The target is a DUF3168 domain-containing protein.

Target sequence: MTGDLHAWLLDRLSNDAALVADLGDPPRVFDRPPPRRALPSVYVGRIEVADWSTDDARGQAVSVVIHAYARGPGRTDIDRIVAGIESTLTDAVPATAQSTRIVLATPVAISTAYERGQAAFHATLRLRFLCAAAGA

Starting nanobody, numbered sequentially along the chain: QVQLQESGGGLVQAGGSLRLSCAASGSTSNIVLMGWYRQAPGKQRELVAAITVTGARFYANSVKGRFTISRDNAANTVYLQMNSLKPEDTAVYYCNVLLFDDDDRPRHYWGQGTQVTVSS

Predicted structure:
Amino acid sequence: MTGDLHAWLLDRLSNDAALVADLGDPPRVFDRPPPRRALPSVYVGRIEVADWSTDDARGQAVSVVIHAYARGPGRTDIDRIVAGIESTLTDAVPATAQSTRIVLATPVAISTAYERGQAAFHATLRLRFLCAAAGA
Amino acid sequence: QVQLQESGGGLVQAGGSLRLSCAASGSTSNIVLMGWYRQAPGKQRELVAAITVTGARFYANSVKGRFTISRDNAANTVYLQMNSLKPEDTAVYYCNVLLFDDDDRPRHYWGQGTQVTVSS
């Protein structure tokens, strides 16, 4: 269930036409911390899970942290990437990913800062998902 | 930070009906799922029914067609209408909310439970 959601996130971020235009082709989408010079980039980071399964069907509540990085000048590029991530992940829900139905997607918090060590803007997006077994 | 107040349990004959209610108070803005679990003596707690903040409903197979979950969005109150009750429905019923805490971790909060007893 969590693995289906994770794969769905990577697929959406890698294949949304508007987001690909902002990230480059092929887009730099990672499931581990990206190399320093891989900009602009998106990284699917921390995942936290709580179970709400029945005895015969799986259910999970999932918190996901997504990171985006972009150079300047200014915040225009990072802000566009953030909006693209938010829309491509929330507009597609409800959705089915393999044996998992994604029932709810809610953006919770967005923070953006300039990171001198990376010479880039860094955005952190926190999203919440509810997942159930397909056909539930 | 969330408090749950259950009501509506009791003793009923097989084939009868009961309606459980649960009101959530406190820090309720982060609730994503409300529902009911039950625990019979010597058994594990099991999810009976749940409703999302958008109104999607989920049921255990053992209660489908007999139980209906509903929510009053304005009052943060969830209801479980229990029809065609059977002796095997006898259990303590717990109201539950699933929310994301201040660290954005998904967490369950529990009511104190209400006894439902179905006599044959």
């Amino acid at each position: 269930m969590t693995g289906d959601l994770h794969a769905w996130l990577l697929d959406r971020l890698s294949n949304d036409a508007a987001l690909v235009a902002d990230l480059g082709d092929p887009p730099r989408v990672f499931d581990r911390p990206p190399p320093r010079r891989a900009l602009p980039s998106v990284y699917v980071g921390r995942i936290e899970v709580a179970d709400w399964s029945t005895d015969d069907a799986r259910g999970q509540a999932v918190s996901v942290v997504i990171h985006a990085y972009a150079r300047g000048p200014g915040r225009t590029d990072i802000d566009r990437i953030v909006a693209g991530i938010e829309s491509t992940l929330t507009d597609a829900v409800p959705a089915t990913a393999q044996s998992t139905r994604i029932v709810l997607a809610t953006p919770v918090a967005i923070s953006t800062a300039y990171e001198r060590g990376q010479a880039a803007f860094h955005a952190t997006l926190r999203l919440r998902f509810l997942c159930a077994a397909a056909g539930a | 930070q969330v408090q749950l107040q259950e009501s509506g349990g009791g003793l009923v004959q097989a084939g009868g009906s009961l309606r459980l209610s649960c009101a959530a108070s406190g820090s309720t803005s982060n609730i994503v799922l409300m529902g009911w679990y039950r625990q019979a003596p010597g058994k594990q707690r099991e999810l009976v029914a749940a409703i999302t903040v958008t109104g999607a409903r989920f049921y255990a197979n053992s209660v489908k067609g007999r139980f209906t979950i509903s929510r009053d969005n304005a009052a943060n109150t969830v209801y479980l209408q229990m029809n065609s009750l059977k002796p095997e429905d006898t259990a303590v019923y717990y109201c539950n909310v699933l929310l994301f805490d201040d660290d954005d971790r998904p967490r369950h909060y529990w009511g104190q439970g209400t006894q439902v007893t179905v006599s044959s």

All structures and binding outcomes here are computed predictions, not measurements.

If the binder undergoes F100L and D103S, its complex with the target is predicted to form far less readily. In CDR3, F100 lies against target V62, S63 and R128, while D103 only grazes R46. The variant has no reliable placement, but losing the broad aromatic ring is the likelier cause.

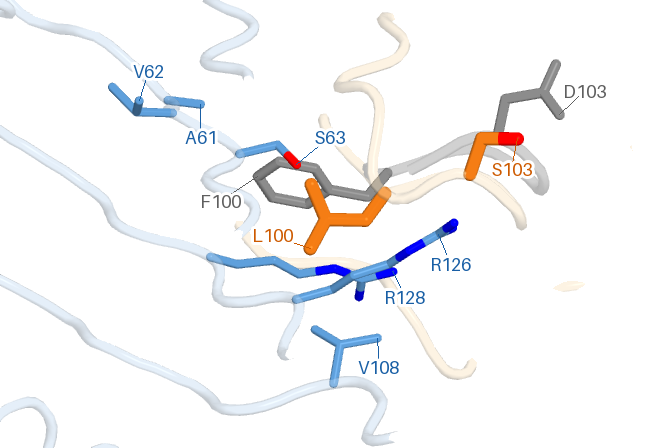
F100L and D103S on the earlier pose near target S63 and R128, with old side chains gray, new ones orange and target residues blue. Only one of the repeated predictions is pictured each time, with dashes for its possible hydrogen bonds; the discussion ignores those that don't recur across predictions.

The predicted effect of A56E and D103Y is improved target engagement. In CDR2, A56 hardly reaches target V103, whereas the longer, acidic E56 forms a salt bridge with R101. Y103 makes no lasting contact, and binder R105 no longer sits near the like-charged target R46. The salt bridge plausibly helps, though neither edit is isolated. Both are carried forward.

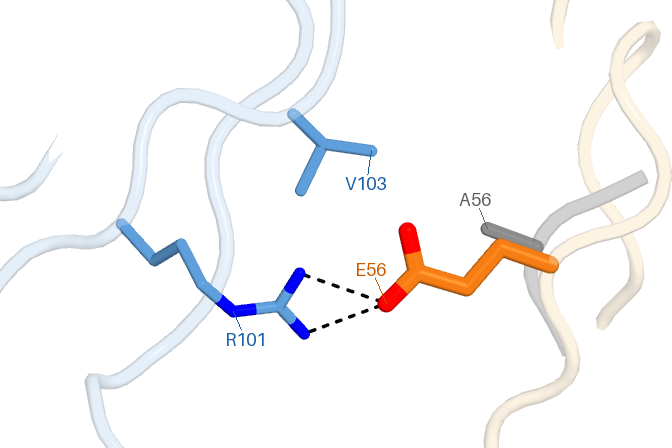
A56E beside target R101 and V103.

In the T52I and L98M variant, predicted recognition is poorer than in the best design so far. Binder I52 keeps threonine's contact with target L130 and adds W52, while M98 in CDR3 stays on W52 but trades A61 for A50. These contacts don't clearly explain the drop, and both edits are discarded.

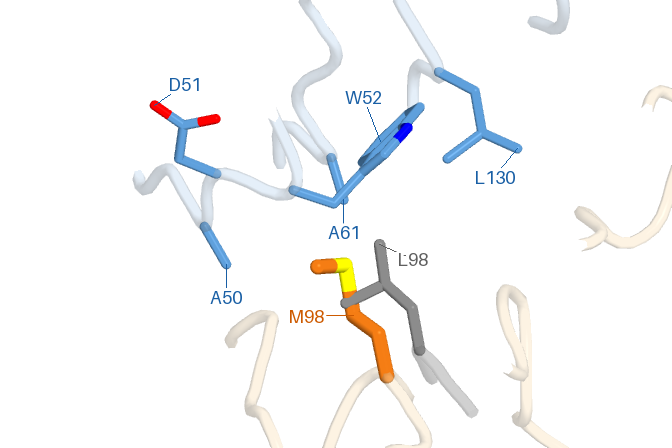
L98M among target A50, W52 and A61.

With L33Y and E56Y, the complex is expected to form far less readily, and no dependable pose emerges. L33 in CDR1 rests on target W52, where tyrosine may be too bulky. Y56 also gives up the charge that pairs with target R101, so either edit could be responsible.

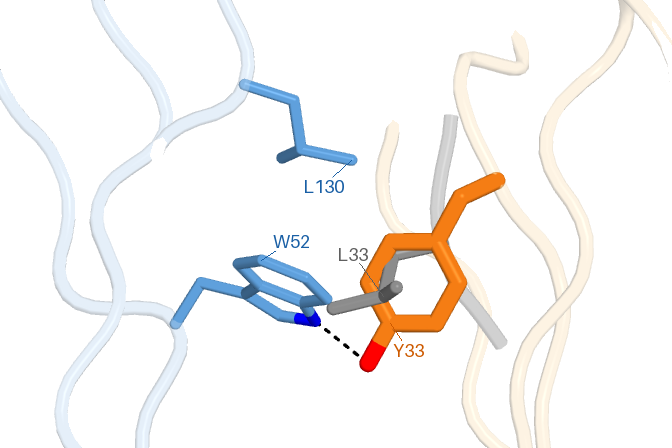
L33Y near target W52 and L130.

L33V and F58Y improve predicted engagement, and this becomes the best design so far. The smaller V33 still touches target W52. Y58 in CDR2 keeps the ring against W52 and A132, leaves V103 and gains a hydrogen bond to R101, which phenylalanine's side chain cannot make.

Binder A50 and T52 now meet W52 too. Binder N61 swaps its hydrogen bond to target D56 for a backbone one to D55, and binder D104 loses its side-chain bond to S63. The new hydroxyl and a closer fit around the tryptophan may both contribute.

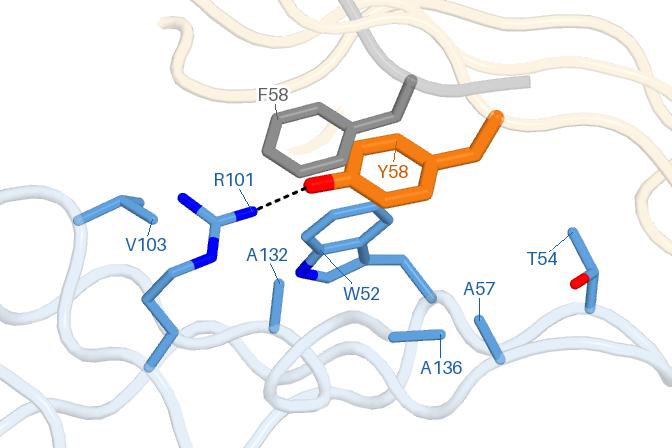
F58Y with target W52, R101 and A132.

In the V33F, T52F and P106Y variant, predicted recognition is far poorer, with no trustworthy pose. Binder V33 and T52 both border target W52, and P106 in CDR3 lies along the target strand at E48, V49 and A50, also touching A61. The aromatics may crowd these sites, and losing proline could loosen the loop.

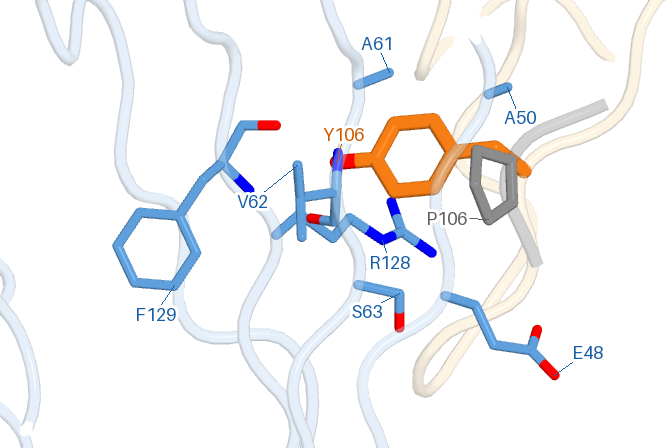
P106Y overlaid on the earlier pose near target E48, A50 and A61.

If the binder takes S29D and T52S, the complex is predicted to form less readily. Position 29 in CDR1 has no stable target contact either way. Binder T52 touches target W52 and L130, but serine, lacking its methyl group, only brushes L130. That lost packing is the more likely cost.

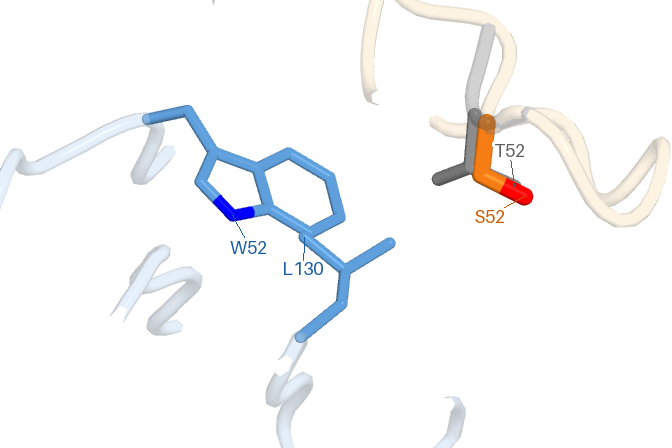
T52S beside target W52 and L130.

Pairing T52S with V53I also reduces predicted engagement relative to the best design so far. S52 again loses packing, and binder residue 53 only skims target L104 as valine or isoleucine. Binder D104 gains a salt bridge to target R126, while Y58 loses its bond to R101. The repeated decline suggests threonine's methyl group matters.

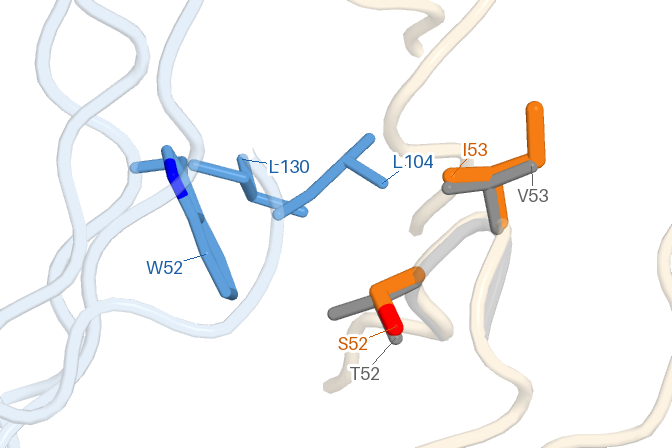
T52S and V53I near target W52, L104 and L130.

In the T54V and E56I variant, predicted recognition is far poorer. Binder residue 54 stays marginal, moving from target V103 to L104. I56 settles against V103 but cannot form the salt bridge to R101, and Y58's bond to that arginine goes too. Binder N61 and D104 regain their earlier hydrogen bonds. A hydrophobic contact seems a poor substitute for polar partners at R101.

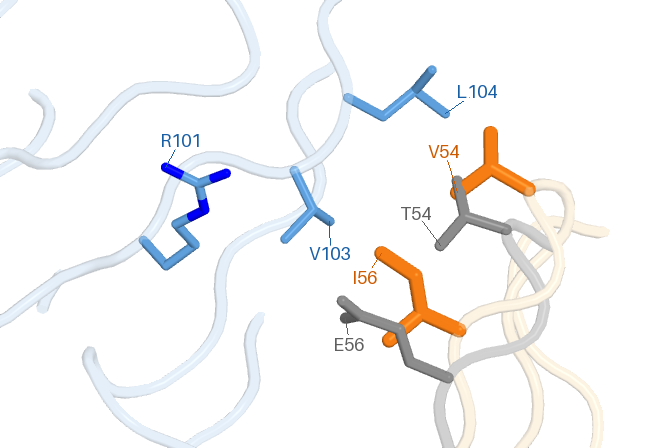
E56I and T54V beside target R101, V103 and L104.

With F100Y and D104S, the complex is expected to form far less readily, and the binder cannot be placed with confidence. F100 sits against target A61, V62, S63 and R128, where an added hydroxyl may not fit. Binder D104 bonds through its backbone to S63, touches V108 and forms a salt bridge with R128, which serine cannot do. This trial can't separate the two.

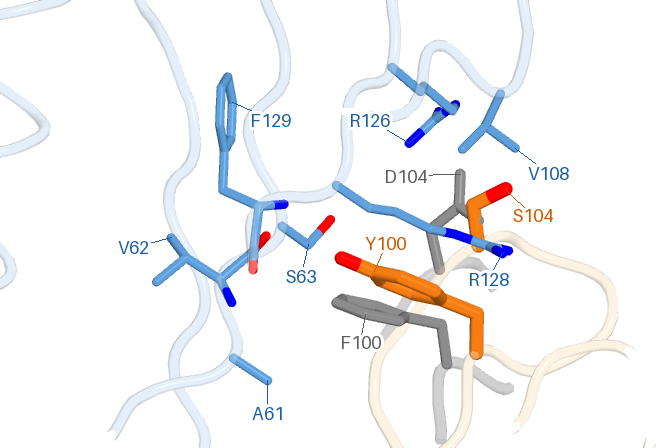
F100Y and D104S on the earlier pose near target S63, R126 and R128.

T52W and T54K sharply reduce predicted engagement, leaving no reliable pose. Tryptophan is probably too large for the threonine's spot against target W52 and L130. Lysine adds a long, charged chain where binder T54 just grazes the hydrophobic target V103.

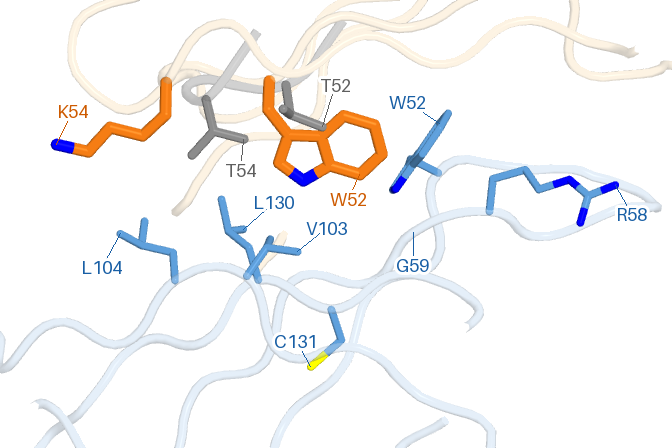
T52W and T54K near target W52, V103 and L130.

In the L98F and F100Y variant, predicted recognition is far poorer, and the pose shifts. F98 adds target A50 to leucine's W52 and A61, while Y100 keeps A61 and R128 but leaves V62 and S63.

Binder V33 reaches L130, and framework Y37 and L47 gain hydrogen bonds to target T54 and D55. However, L47 comes off W52 and S53, and binder N30 loses its bond to R128. The larger side chains seem to push the binder out of position.

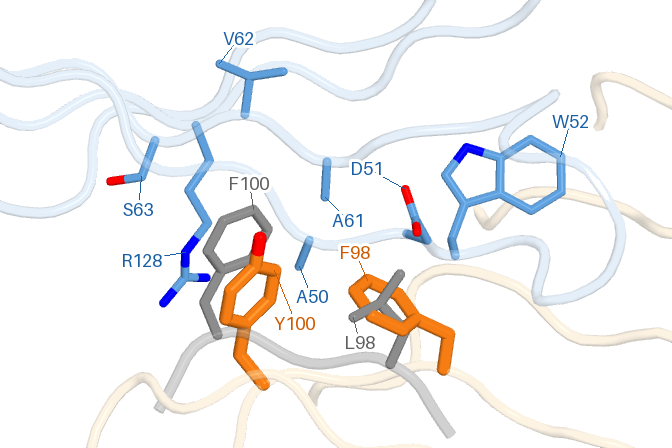
L98F and F100Y among target W52, A61 and R128.

If the binder undergoes Y58V and L98R, the complex is predicted to form far less readily, with no credible pose. Valine has neither the ring that covers target W52 and A132 nor the hydroxyl for R101. Arginine brings a charge to leucine's nonpolar site against W52 and A61. Either could be enough.

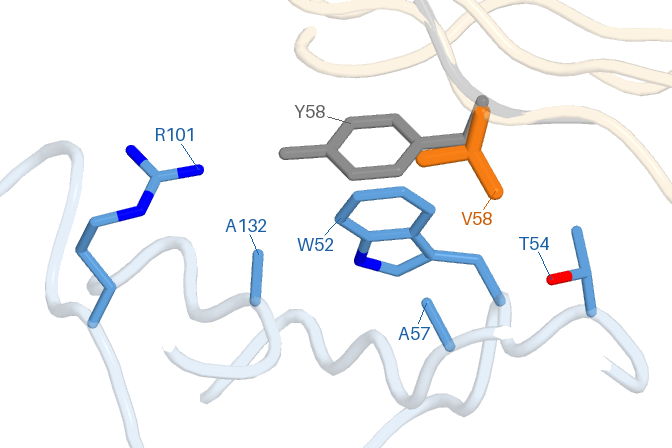
Y58V overlaid on the earlier pose near target W52, R101 and A132.

The predicted effect of A50E and F100Q is greatly reduced engagement, again without a dependable pose. Binder A50 in CDR2 sits against target W52, probably with little room for a charged glutamate. Glutamine replaces the ring lying over target A61 to S63 and R128 with a flexible, polar chain.

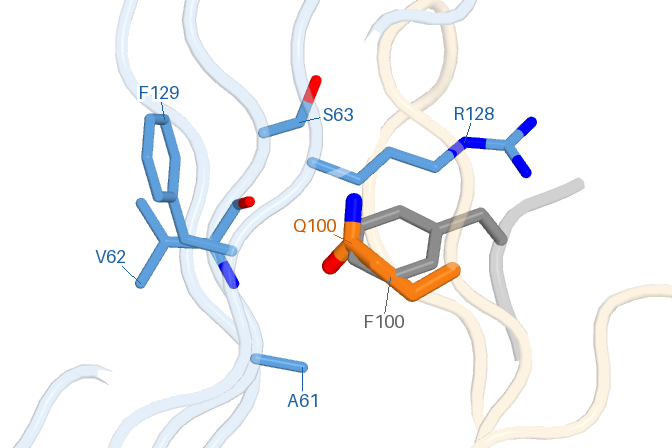
F100Q on the earlier pose near target A61, S63 and R128.

In the N30S and D104S variant, predicted recognition about equals that of the best design so far, which stays unchanged. S30 in CDR1 loses asparagine's hydrogen bond to target R128. S104 keeps the backbone bond to S63, trades V108 for R126 and replaces the R128 salt bridge with a hydrogen bond. That salt bridge thus looks dispensable, which points to F100Y in the earlier pairing with D104S.

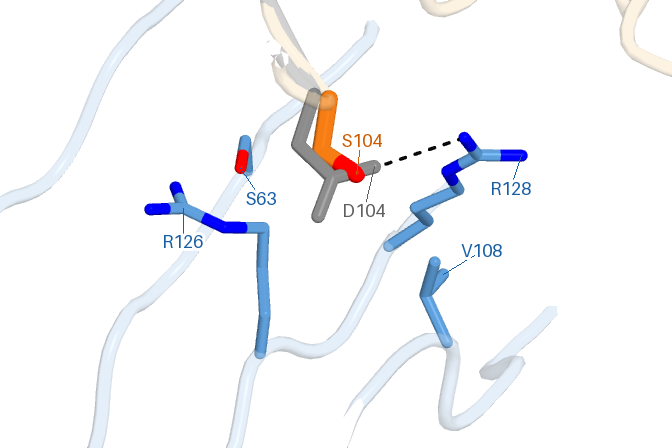
D104S among target S63, R126 and R128.

With V33I, F100L and H108V, the complex is expected to form far less readily, and no reliable placement emerges. I33 is a modest change beside target W52, but L100 again removes the ring by R128. Valine also cannot reproduce the hydrogen bond from H108 in CDR3 to the backbone of target D51. The blame can't be divided.

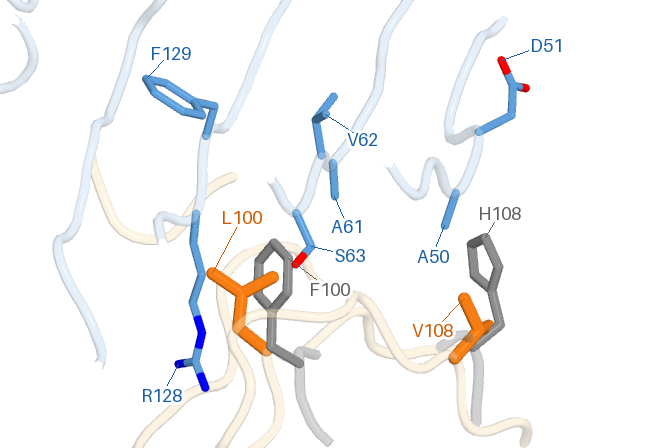
F100L and H108V on the earlier pose near target D51, S63 and R128.

V33L, G55D and D104S improve predicted engagement, and all are kept. L33 restores the original leucine against target W52, and binder D55 in CDR2 has no lasting target contact. S104 gives up the salt bridge but holds the backbone bond to S63 and rests against R126 and R128. Meanwhile, binder N30 loses its bond to R128, T52 leaves W52, and N61 loses its backbone bond to target D55. The contacts don't account for the gain.

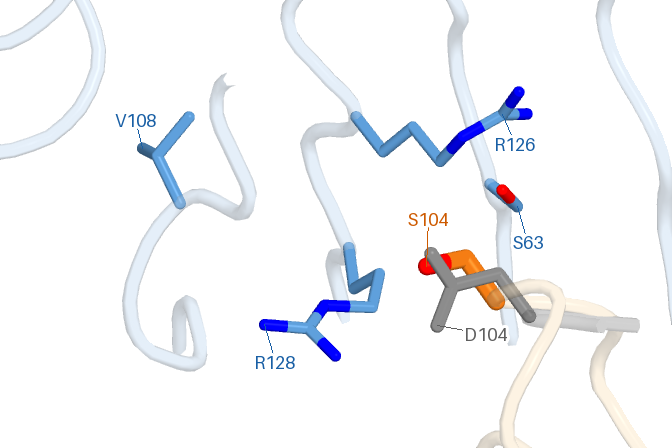
D104S with target S63, V108, R126 and R128.

That variant is the overall best, with a confidently modelled interface and far better predicted binding than the start. It carries G55D, A56E, F58Y, D103Y and D104S.

Final sequence: QVQLQESGGGLVQAGGSLRLSCAASGSTSNIVLMGWYRQAPGKQRELVAAITVTDERYYANSVKGRFTISRDNAANTVYLQMNSLKPEDTAVYYCNVLLFDDYSRPRHYWGQGTQVTVSS

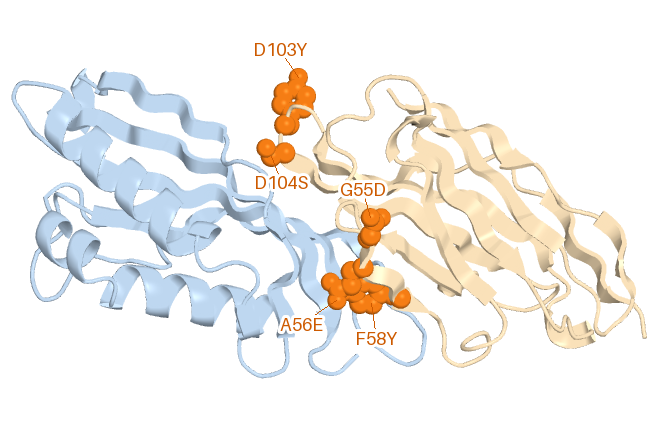
The whole final complex, with the target pale blue, the binder pale orange and side chains that differ from the start as orange spheres.

The predictions favor a binder that surrounds target W52 with small or medium nonpolar side chains: leucine or valine at 33, A50, L47 and L98. Binder T52 suits the adjacent target L130, with smaller and larger replacements appearing only in poorer variants. At target R101, the favored partners are an acid at binder 56 and a tyrosine at 58, whose ring also covers W52.

In CDR3, the predictions favor F100 over target A61 to S63 and R128, since every variant replacing it fares far worse, although always alongside other edits. P106 and H108 are worth keeping along target E48 to D51, on thinner evidence. Binder 104 keeps its backbone bond to S63 as either serine or aspartate, so it needs no charge. The changes to avoid are added bulk or charge around target W52, loss of the polar partners for R101, and replacement of the binder's F100.